# Editing a minibinder against a ribosomal protein acetyltransferase

The target was the [ribosomal protein bS18]-alanine N-acetyltransferase from Clostridiaceae.

Target sequence: MHNIEYMTDKDINDVYNINLQSLKNPWSMESLKSELHNNKAKYVVCKDQSGTVLGFGGMWIIYGEGNVTNIAVAKEARRCGVGTKILNSLVSICKGEGADAMTLEVRESNTAAISLYEKSGFVSCGLRKNFYSNPIENAVIMWNYNINSME

Starting binder sequence: LSREEKRQLRIIVWEKLGELEDAIHEGDEERVEEVLEEAREEARGVLKDPKGVEELMDFFRVQRDMMRNNLPLLDDGEFRGKFYRSPREIQ

This is the structural model for those sequences.
């Protein structure tokens, strides 16, 4: 069983290592620490039963809009639903905060991530040419406008 | 906050983040301070609570520091797309 928790200072070294391992453009330690003090940021970690950090993710909530910054999963924990659990927790936090929508950017070639986002209610809304580097690549811009749908 | 106030604040946030990023990329320290003061004044035009204005300014200062710490990433363009475009305008 995997558990989602808000990220704290205790997690920062493990998060930093996953960040280096998983992201093509990793954040510095200083930037990660700054995000814990960012009053518009929400960051979570996914842990196994022993307390091992398997992945992390976060967003900014800017006056009713969630903006996913990163979702990263440790190499040894991939394909175990960790990324999905993290994404769904961010959507749930946005629901609890009363946000109107969520958005993100993703490499055009990252078809697995795009598929994951689509299953969580995100849709492709645009393309930003040559947005990423290392390598140079387009970003797909995705939006989820249905996070507070009522039935 | 009203829906219109939130919309105005989102526009301020994204426009000023883009301007801040540009100033930091150019090494224009005077422009960095101008952008921050412009952000404060525009926020005062919407937020009635001085504490809310200062909370937003704390956010901008964190982003200024992050941008400075991640200058190579800014050249890579990852932050630029988030800062200069209002996602709501695409809708």
């Amino acid at each position: 069983m995997h558990n989602i928790e808000y990220m704290t200072d205790k997690d920062i070294n493990d998060v930093y290592n996953i960040n280096l391992q998983s992201l093509k453009n990793p954040w510095s330690m200083e930037s990660l620490k700054s995000e814990l003090h960012n009053n518009k940021a929400k960051y979570v970690v996914c842990k196994d039963q022993s307390g091992t950090v398997l992945g992390f993710g976060g967003m900014w909530i800017i006056y009713g809009e969630g903006n996913v910054t990163n979702i990263a999963v440790a190499k040894e924990a991939r394909r175990c639903g960790v990324g999905t659990k993290i994404l769904n927790s961010l959507v749930s936090i946005c629901k609890g905060e009363g946000a109107d929508a969520m958005t993100l950017e993703v490499r055009e070639s990252n078809t697995a991530a795009i598929s994951l986002y689509e299953k969580s209610g995100f849709v492709s809304c645009g393309l930003r040419k040559n947005f990423y580097s290392n390598p140079i690549e387009n970003a797909v811009i995705m939006w989820n406008y249905n996070i507070n749908s009522m039935e | 906050l009203s829906r219109e106030e939130k919309r105005q604040l989102r526009i301020i946030v994204w426009e000023k983040l883009g301007e801040l990023e540009d100033a930091i990329h150019e090494g224009d320290e005077e422009r960095v301070e101008e952008v921050l003061e412009e952000a404060r004044e525009e926020a005062r035009g919407v937020l009635k609570d001085p504490k809310g204005v200062e909370e937003l300014m704390d956010f901008f200062r964190v982003q200024r520091d992050m941008m400075r710490n991640n200058l190579p990433l800014l050249d890579d363009g990852e932050f630029r797309g988030k800062f200069y475009r209002s996602p709501r305008e695409i809708q």

All structures and changes in binding described here were computed predictions, and none was checked by experiment.

1. Following the edit of Gly77 to Pro, the binder was predicted to hold the target more tightly, and this variant became the parent sequence. Gly77, in the binder's fifth helix, had grazed target Phe131, whereas proline made no lasting contact. The binder shifted its position and lost some packing along its third helix. The contacts did not explain the gain, although replacing a flexible glycine may have steadied the backbone.

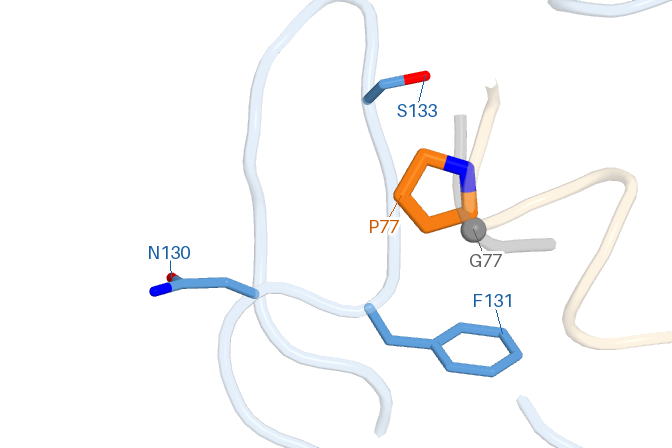
Gly77 to Pro near target Asn130, Phe131 and Ser133, with the old side chain gray, the new one orange and target residues blue. In every panel, a dashed line is a polar contact in that particular model; the text follows the consensus of the predictions, so the two can differ.

2. Predicted engagement of the target by the Ile90 to Met variant persisted unchanged, and the parent sequence was kept. Neither side chain held a contact from this position in the binder's terminal loop, so exchanging one hydrophobic residue for another apparently mattered little.

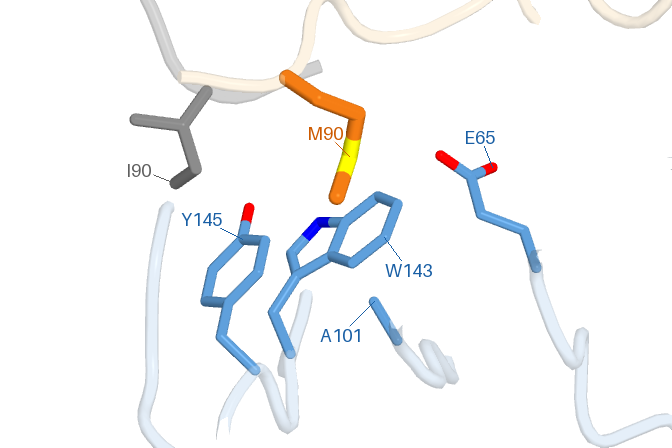
Ile90 to Met, with target Glu65, Ala101, Trp143 and Tyr145.

3. After the edit of Arg88 to Tyr, modelled binding was about the same, and the edit was set aside. In the terminal loop, arginine had only brushed target Arg128. Tyrosine lay against target Glu65 and Trp143 and hydrogen-bonded to the glutamate. An aromatic ring with a hydroxyl suited both partners, yet the added contacts brought no evident advantage.

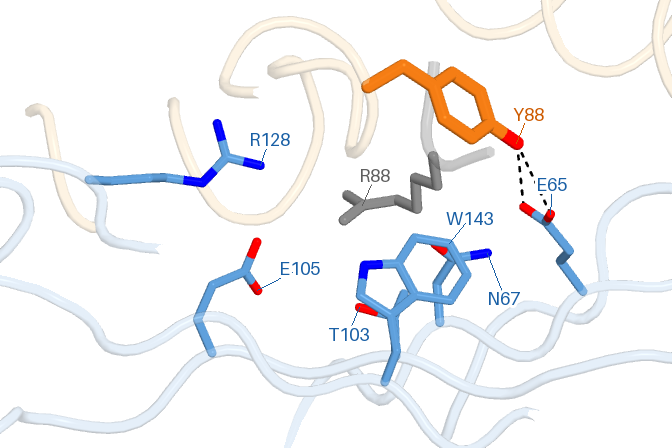
Arg88 to Tyr, with target Glu65, Trp143 and nearby residues.

4. With Met66 changed to Ile and Asn70 to Asp, the binder was expected to bind more tightly, and both edits entered the parent sequence. In the third helix, Met66 had rested on target Ser31 alone, while isoleucine also reached Trp27, Ser34 and Glu35. In the following loop, aspartate kept the hydrogen bonds that asparagine had made to target Ser28 and Ser31. Binder Phe59 and Val62 also gained packing. A branched side chain may have fitted the surface better, and a carboxylate is a good acceptor for serine hydroxyls, but the two contributions could not be separated.

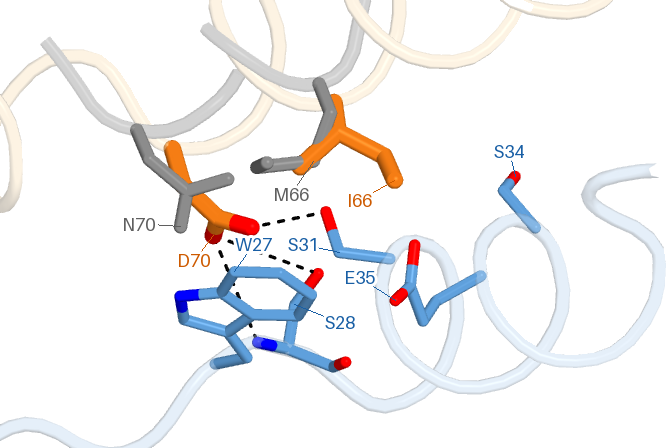
Met66 to Ile and Asn70 to Asp, with target Trp27, Ser28, Ser31, Ser34 and Glu35.

5. Computed engagement by the Tyr84 to Ala variant held level, and the parent sequence stayed in place. This loop position made no lasting contact with either residue, which suggested that the ring contributed little to recognition.

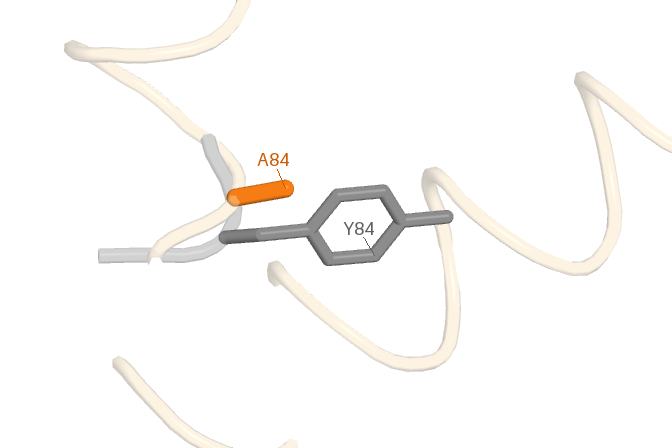
Tyr84 to Ala, with no target residue close enough to be drawn.

6. After the edit of Glu21 to Leu, predicted binding improved, and leucine was carried forward. Neither residue made a stable contact with the target from this site in the first helix. Elsewhere, binder Trp14 gained packing against target Ile62 and binder Arg85 a hydrogen bond to target Asn67, while other contacts lapsed, including a salt bridge from binder Glu78 to target Arg107. The effect was presumably indirect, perhaps arising from leucine's preference for helices or from the removal of a charge.

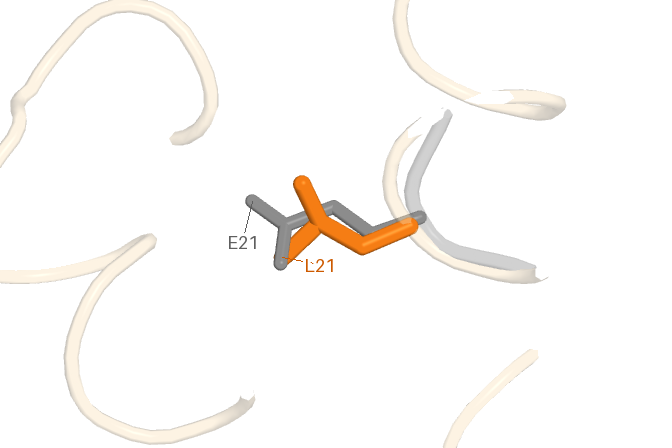
Leu in place of Glu21, with no target residue near enough to appear.

7. Following the edits of Leu1 to Met and Phe59 to Asp, the binder was predicted to bind less tightly, and both were discarded. Methionine lay against target Tyr63 as leucine had. In the third helix, Phe59 had covered target Asn38, Lys40 and Trp60. Aspartate stayed beside Lys40 and hydrogen-bonded to the backbone of target Asn39, but left Trp60 and Asn38. Binder Leu17 also lost Trp60. Replacing an aromatic ring with a small charged group was the likelier cause, though the edits were not tried separately.

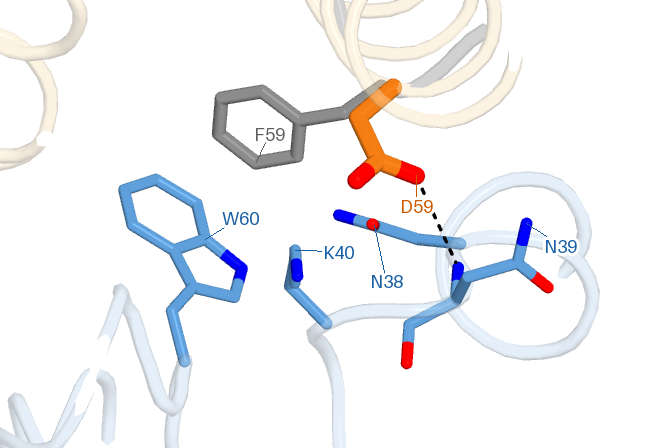
Phe59 to Asp, with target Asn38, Asn39, Lys40 and Trp60.

8. Modelled engagement by the Arg85 to Leu variant was essentially unaltered, so arginine was retained. From the terminal loop it had formed a salt bridge with target Glu65 and a hydrogen bond with Asn67, while sitting near the like charge of target Arg128. Leucine gave up those bonds and rested against Arg128, and binder Pro87 settled onto target Thr103 and Trp143. New packing and relief of repulsion may have offset the lost polar interactions.

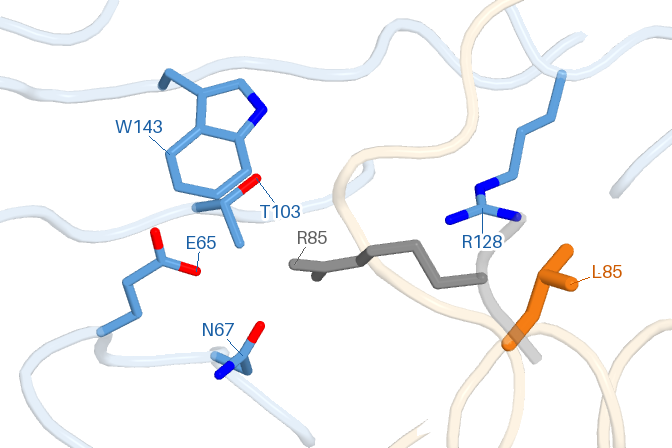
Arg85 to Leu, with target Glu65, Asn67, Thr103, Arg128 and Trp143.

9. After the edits of Leu47 to Met and Asn69 to Leu, predicted binding remained about the same, and neither was adopted. Loop position 47 only skimmed target Tyr63 with either residue. At the end of the third helix, Leu69 kept asparagine's contact with target Glu30 but could not reproduce its hydrogen bonds to Ser28 and Ser31. Those bonds appeared dispensable, possibly because binder Asp70 served the same serines.

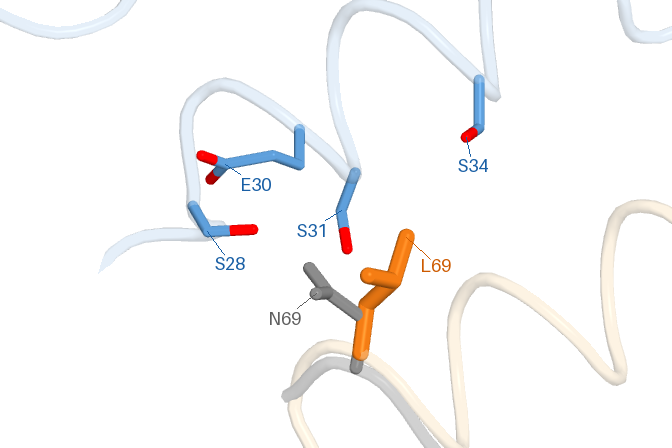
Asn69 to Leu, with target Ser28, Glu30, Ser31 and Ser34.

10. With Glu55 changed to Asp, the binder was expected to bind about as tightly as the parent sequence, which was kept. This residue of the third helix hydrogen-bonded to target Asn39 through its own backbone, and the shorter acidic side chain left that bond intact.

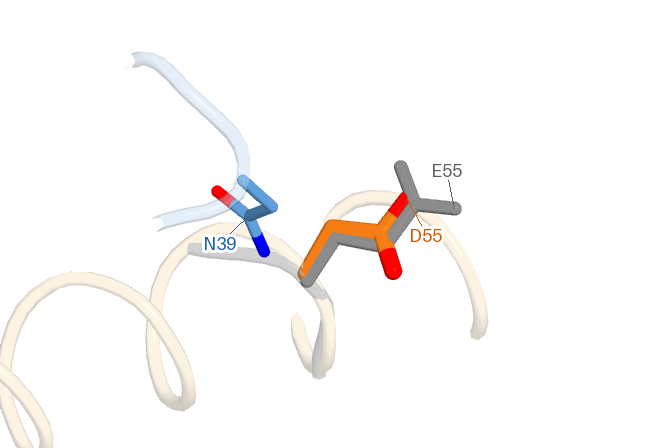
Glu55 to Asp, with target Asn39.

11. Predicted engagement by the Phe59 to Trp variant persisted at the same level, and phenylalanine stayed. Tryptophan preserved the packing against target Asn38, Lys40 and Trp60, extended it to Ile62 and added a hydrogen bond to Asn38. Taken with round 7, this suggested that the site favored an aromatic ring but did not reward a larger one.

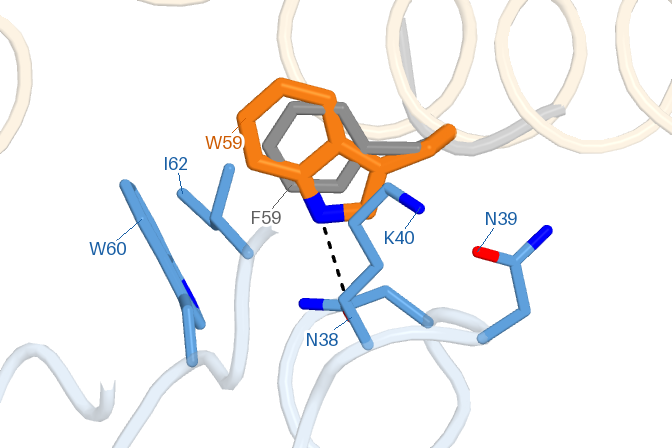
Phe59 to Trp, with target Asn38, Asn39, Lys40, Trp60 and Ile62.

12. After the edit of Asp70 to Ser, computed binding was little changed, and aspartate was retained. It had hydrogen-bonded to target Ser31 and to both the side chain and backbone of Ser28, whereas serine made only glancing contact with Ser31. These bonds therefore seemed inessential, although new ones elsewhere, such as that from binder Gln91 to target Tyr145, may have compensated.

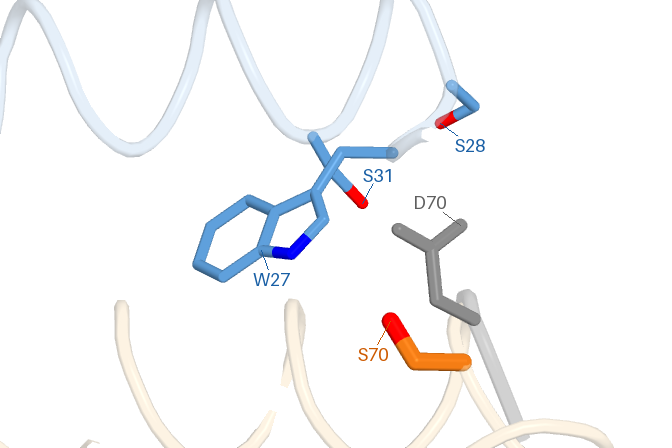
Asp70 to Ser, with target Trp27, Ser28 and Ser31.

13. Following the edit of Gln63 to Val, the binder was predicted to bind much as the parent sequence did, and the edit was dropped. Both residues leaned on target Trp60 from the third helix, while contacts elsewhere were both gained and lost. The position appeared to need some surface against the indole ring, with no requirement for an amide.

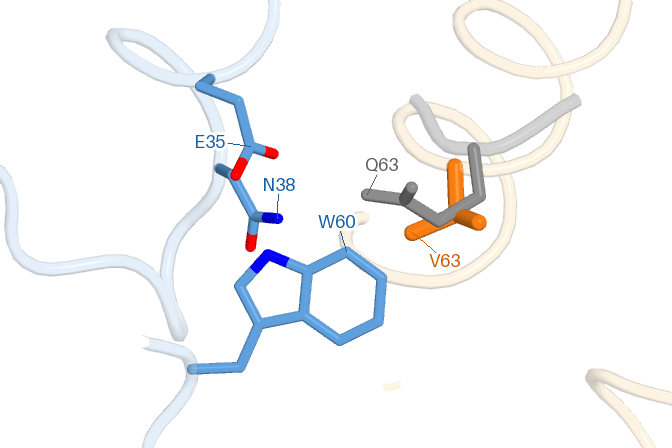
Gln63 to Val, with target Glu35, Asn38 and Trp60.

14. In the variant carrying Glu55 to Tyr and Leu73 to Ile, predicted engagement waned sharply, and both edits were rejected. Glu55 had made its backbone bond to target Asn39, and Leu73, in the fourth helix, had lain against target Asn25 and Trp27. The variant could not be placed reliably on the target, so its contacts offered no explanation. A bulky ring at 55 or branching close to the backbone at 73 might have disturbed the fit, but neither edit could be singled out.

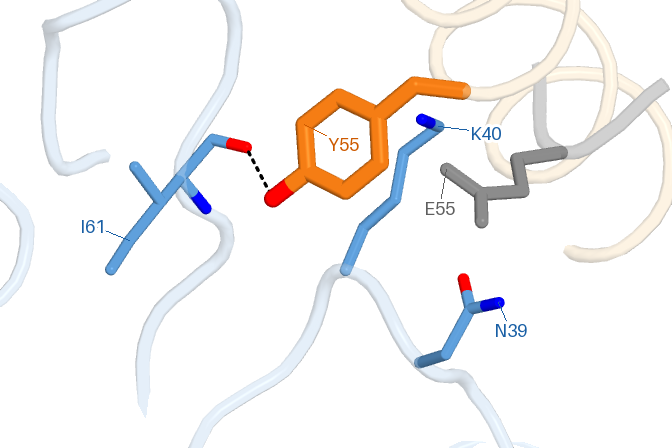
Glu55 to Tyr, with target Asn39, Lys40 and Ile61.

15. After the edit of Pro77 to Asn, modelled binding was about the same, and proline stayed. In the parent sequence it had lightly touched target Phe131 and Ser133. Asparagine rested on Phe131 and hydrogen-bonded to the backbone of target Asn130. Since both residues served, the gain in round 1 may have owed more to removing glycine than to proline's ring.

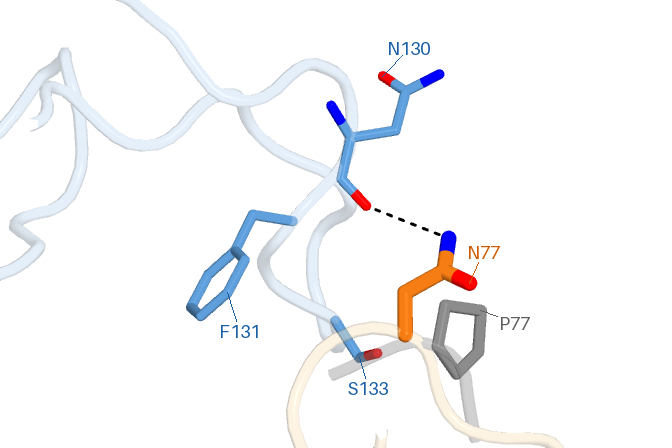
Pro77 to Asn, with target Asn130, Phe131 and Ser133.

16. With Asp70 changed to Leu, the binder was expected to bind less tightly, and the parent sequence stood. Leucine lay against target Trp27 and Ser31 without aspartate's hydrogen bonds, and binder Leu73 lost its contact with Trp27. Serine had been tolerated despite the same losses, so they were an insufficient explanation. More plausibly, a bulky nonpolar group suited this spot beside the target's serine hydroxyls poorly.

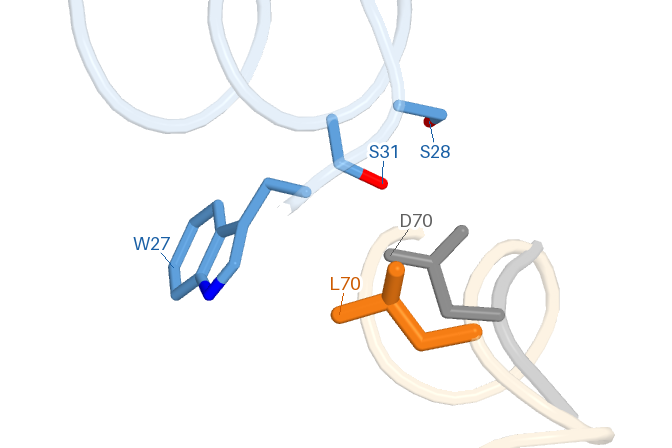
Asp70 to Leu, with target Trp27, Ser28 and Ser31.

17. Predicted engagement by the Glu89 to Gln variant persisted unchanged, and glutamate was kept. The neutral amide gave up a salt bridge from the terminal loop to target Arg128 and only grazed target Ile141 and Trp143. The backbones of binder Gly81 and Tyr84 hydrogen-bonded to Arg128 instead, which may have made up the difference.

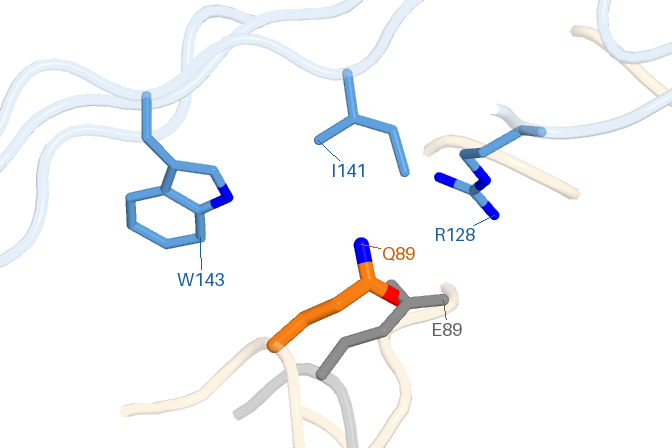
Glu89 to Gln, with target Arg128, Ile141 and Trp143.

The best design was the parent sequence established in round 6, carrying Glu21 to Leu, Met66 to Ile, Asn70 to Asp and Gly77 to Pro. It was predicted to bind far better than the starting design, with a confidently modelled interface.

Final binder sequence: LSREEKRQLRIIVWEKLGELLDAIHEGDEERVEEVLEEAREEARGVLKDPKGVEELMDFFRVQRDIMRNDLPLLDDPEFRGKFYRSPREIQ

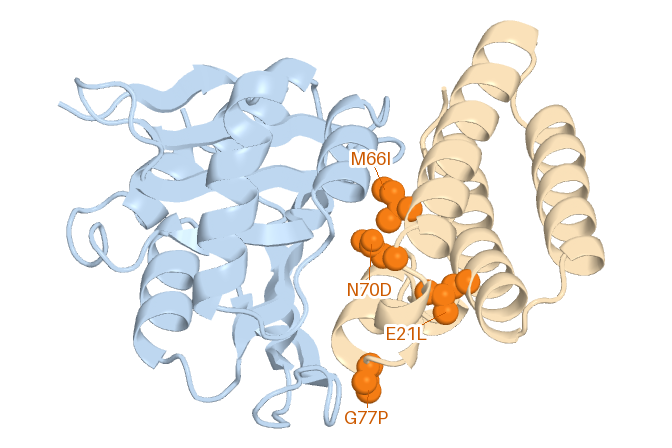
The whole final complex, with the target pale blue, the binder pale orange and the side chains that differ from the start as orange spheres.

The predictions favored a binder that covered the target's aromatic and aliphatic surface and met its polar margins with compatible groups. Target Trp60 was covered by binder Trp14, Leu17, Phe59, Gln63 and Phe83. Position 59 accepted either aromatic residue tried, and position 63 accepted valine. Target Ile62 and Tyr63 were met by the start of the binder, including Leu9, Val13 and Arg10, which also paired with target Glu65; these three residues were never varied. Target Trp27 was met by binder Ile66, Leu73 and Phe79.

Beside target Ser28 and Ser31, the predictions favored a small polar residue at binder position 70. They also favored leucine over glutamate at 21 and proline or asparagine over glycine at 77, showing that residues with little direct contact could matter. The edits in the terminal loop, from 84 to 90, made little predicted difference even when salt bridges were lost. The changes to avoid were leucine at 70, probably aspartate at 59, and the combination of tyrosine at 55 with isoleucine at 73.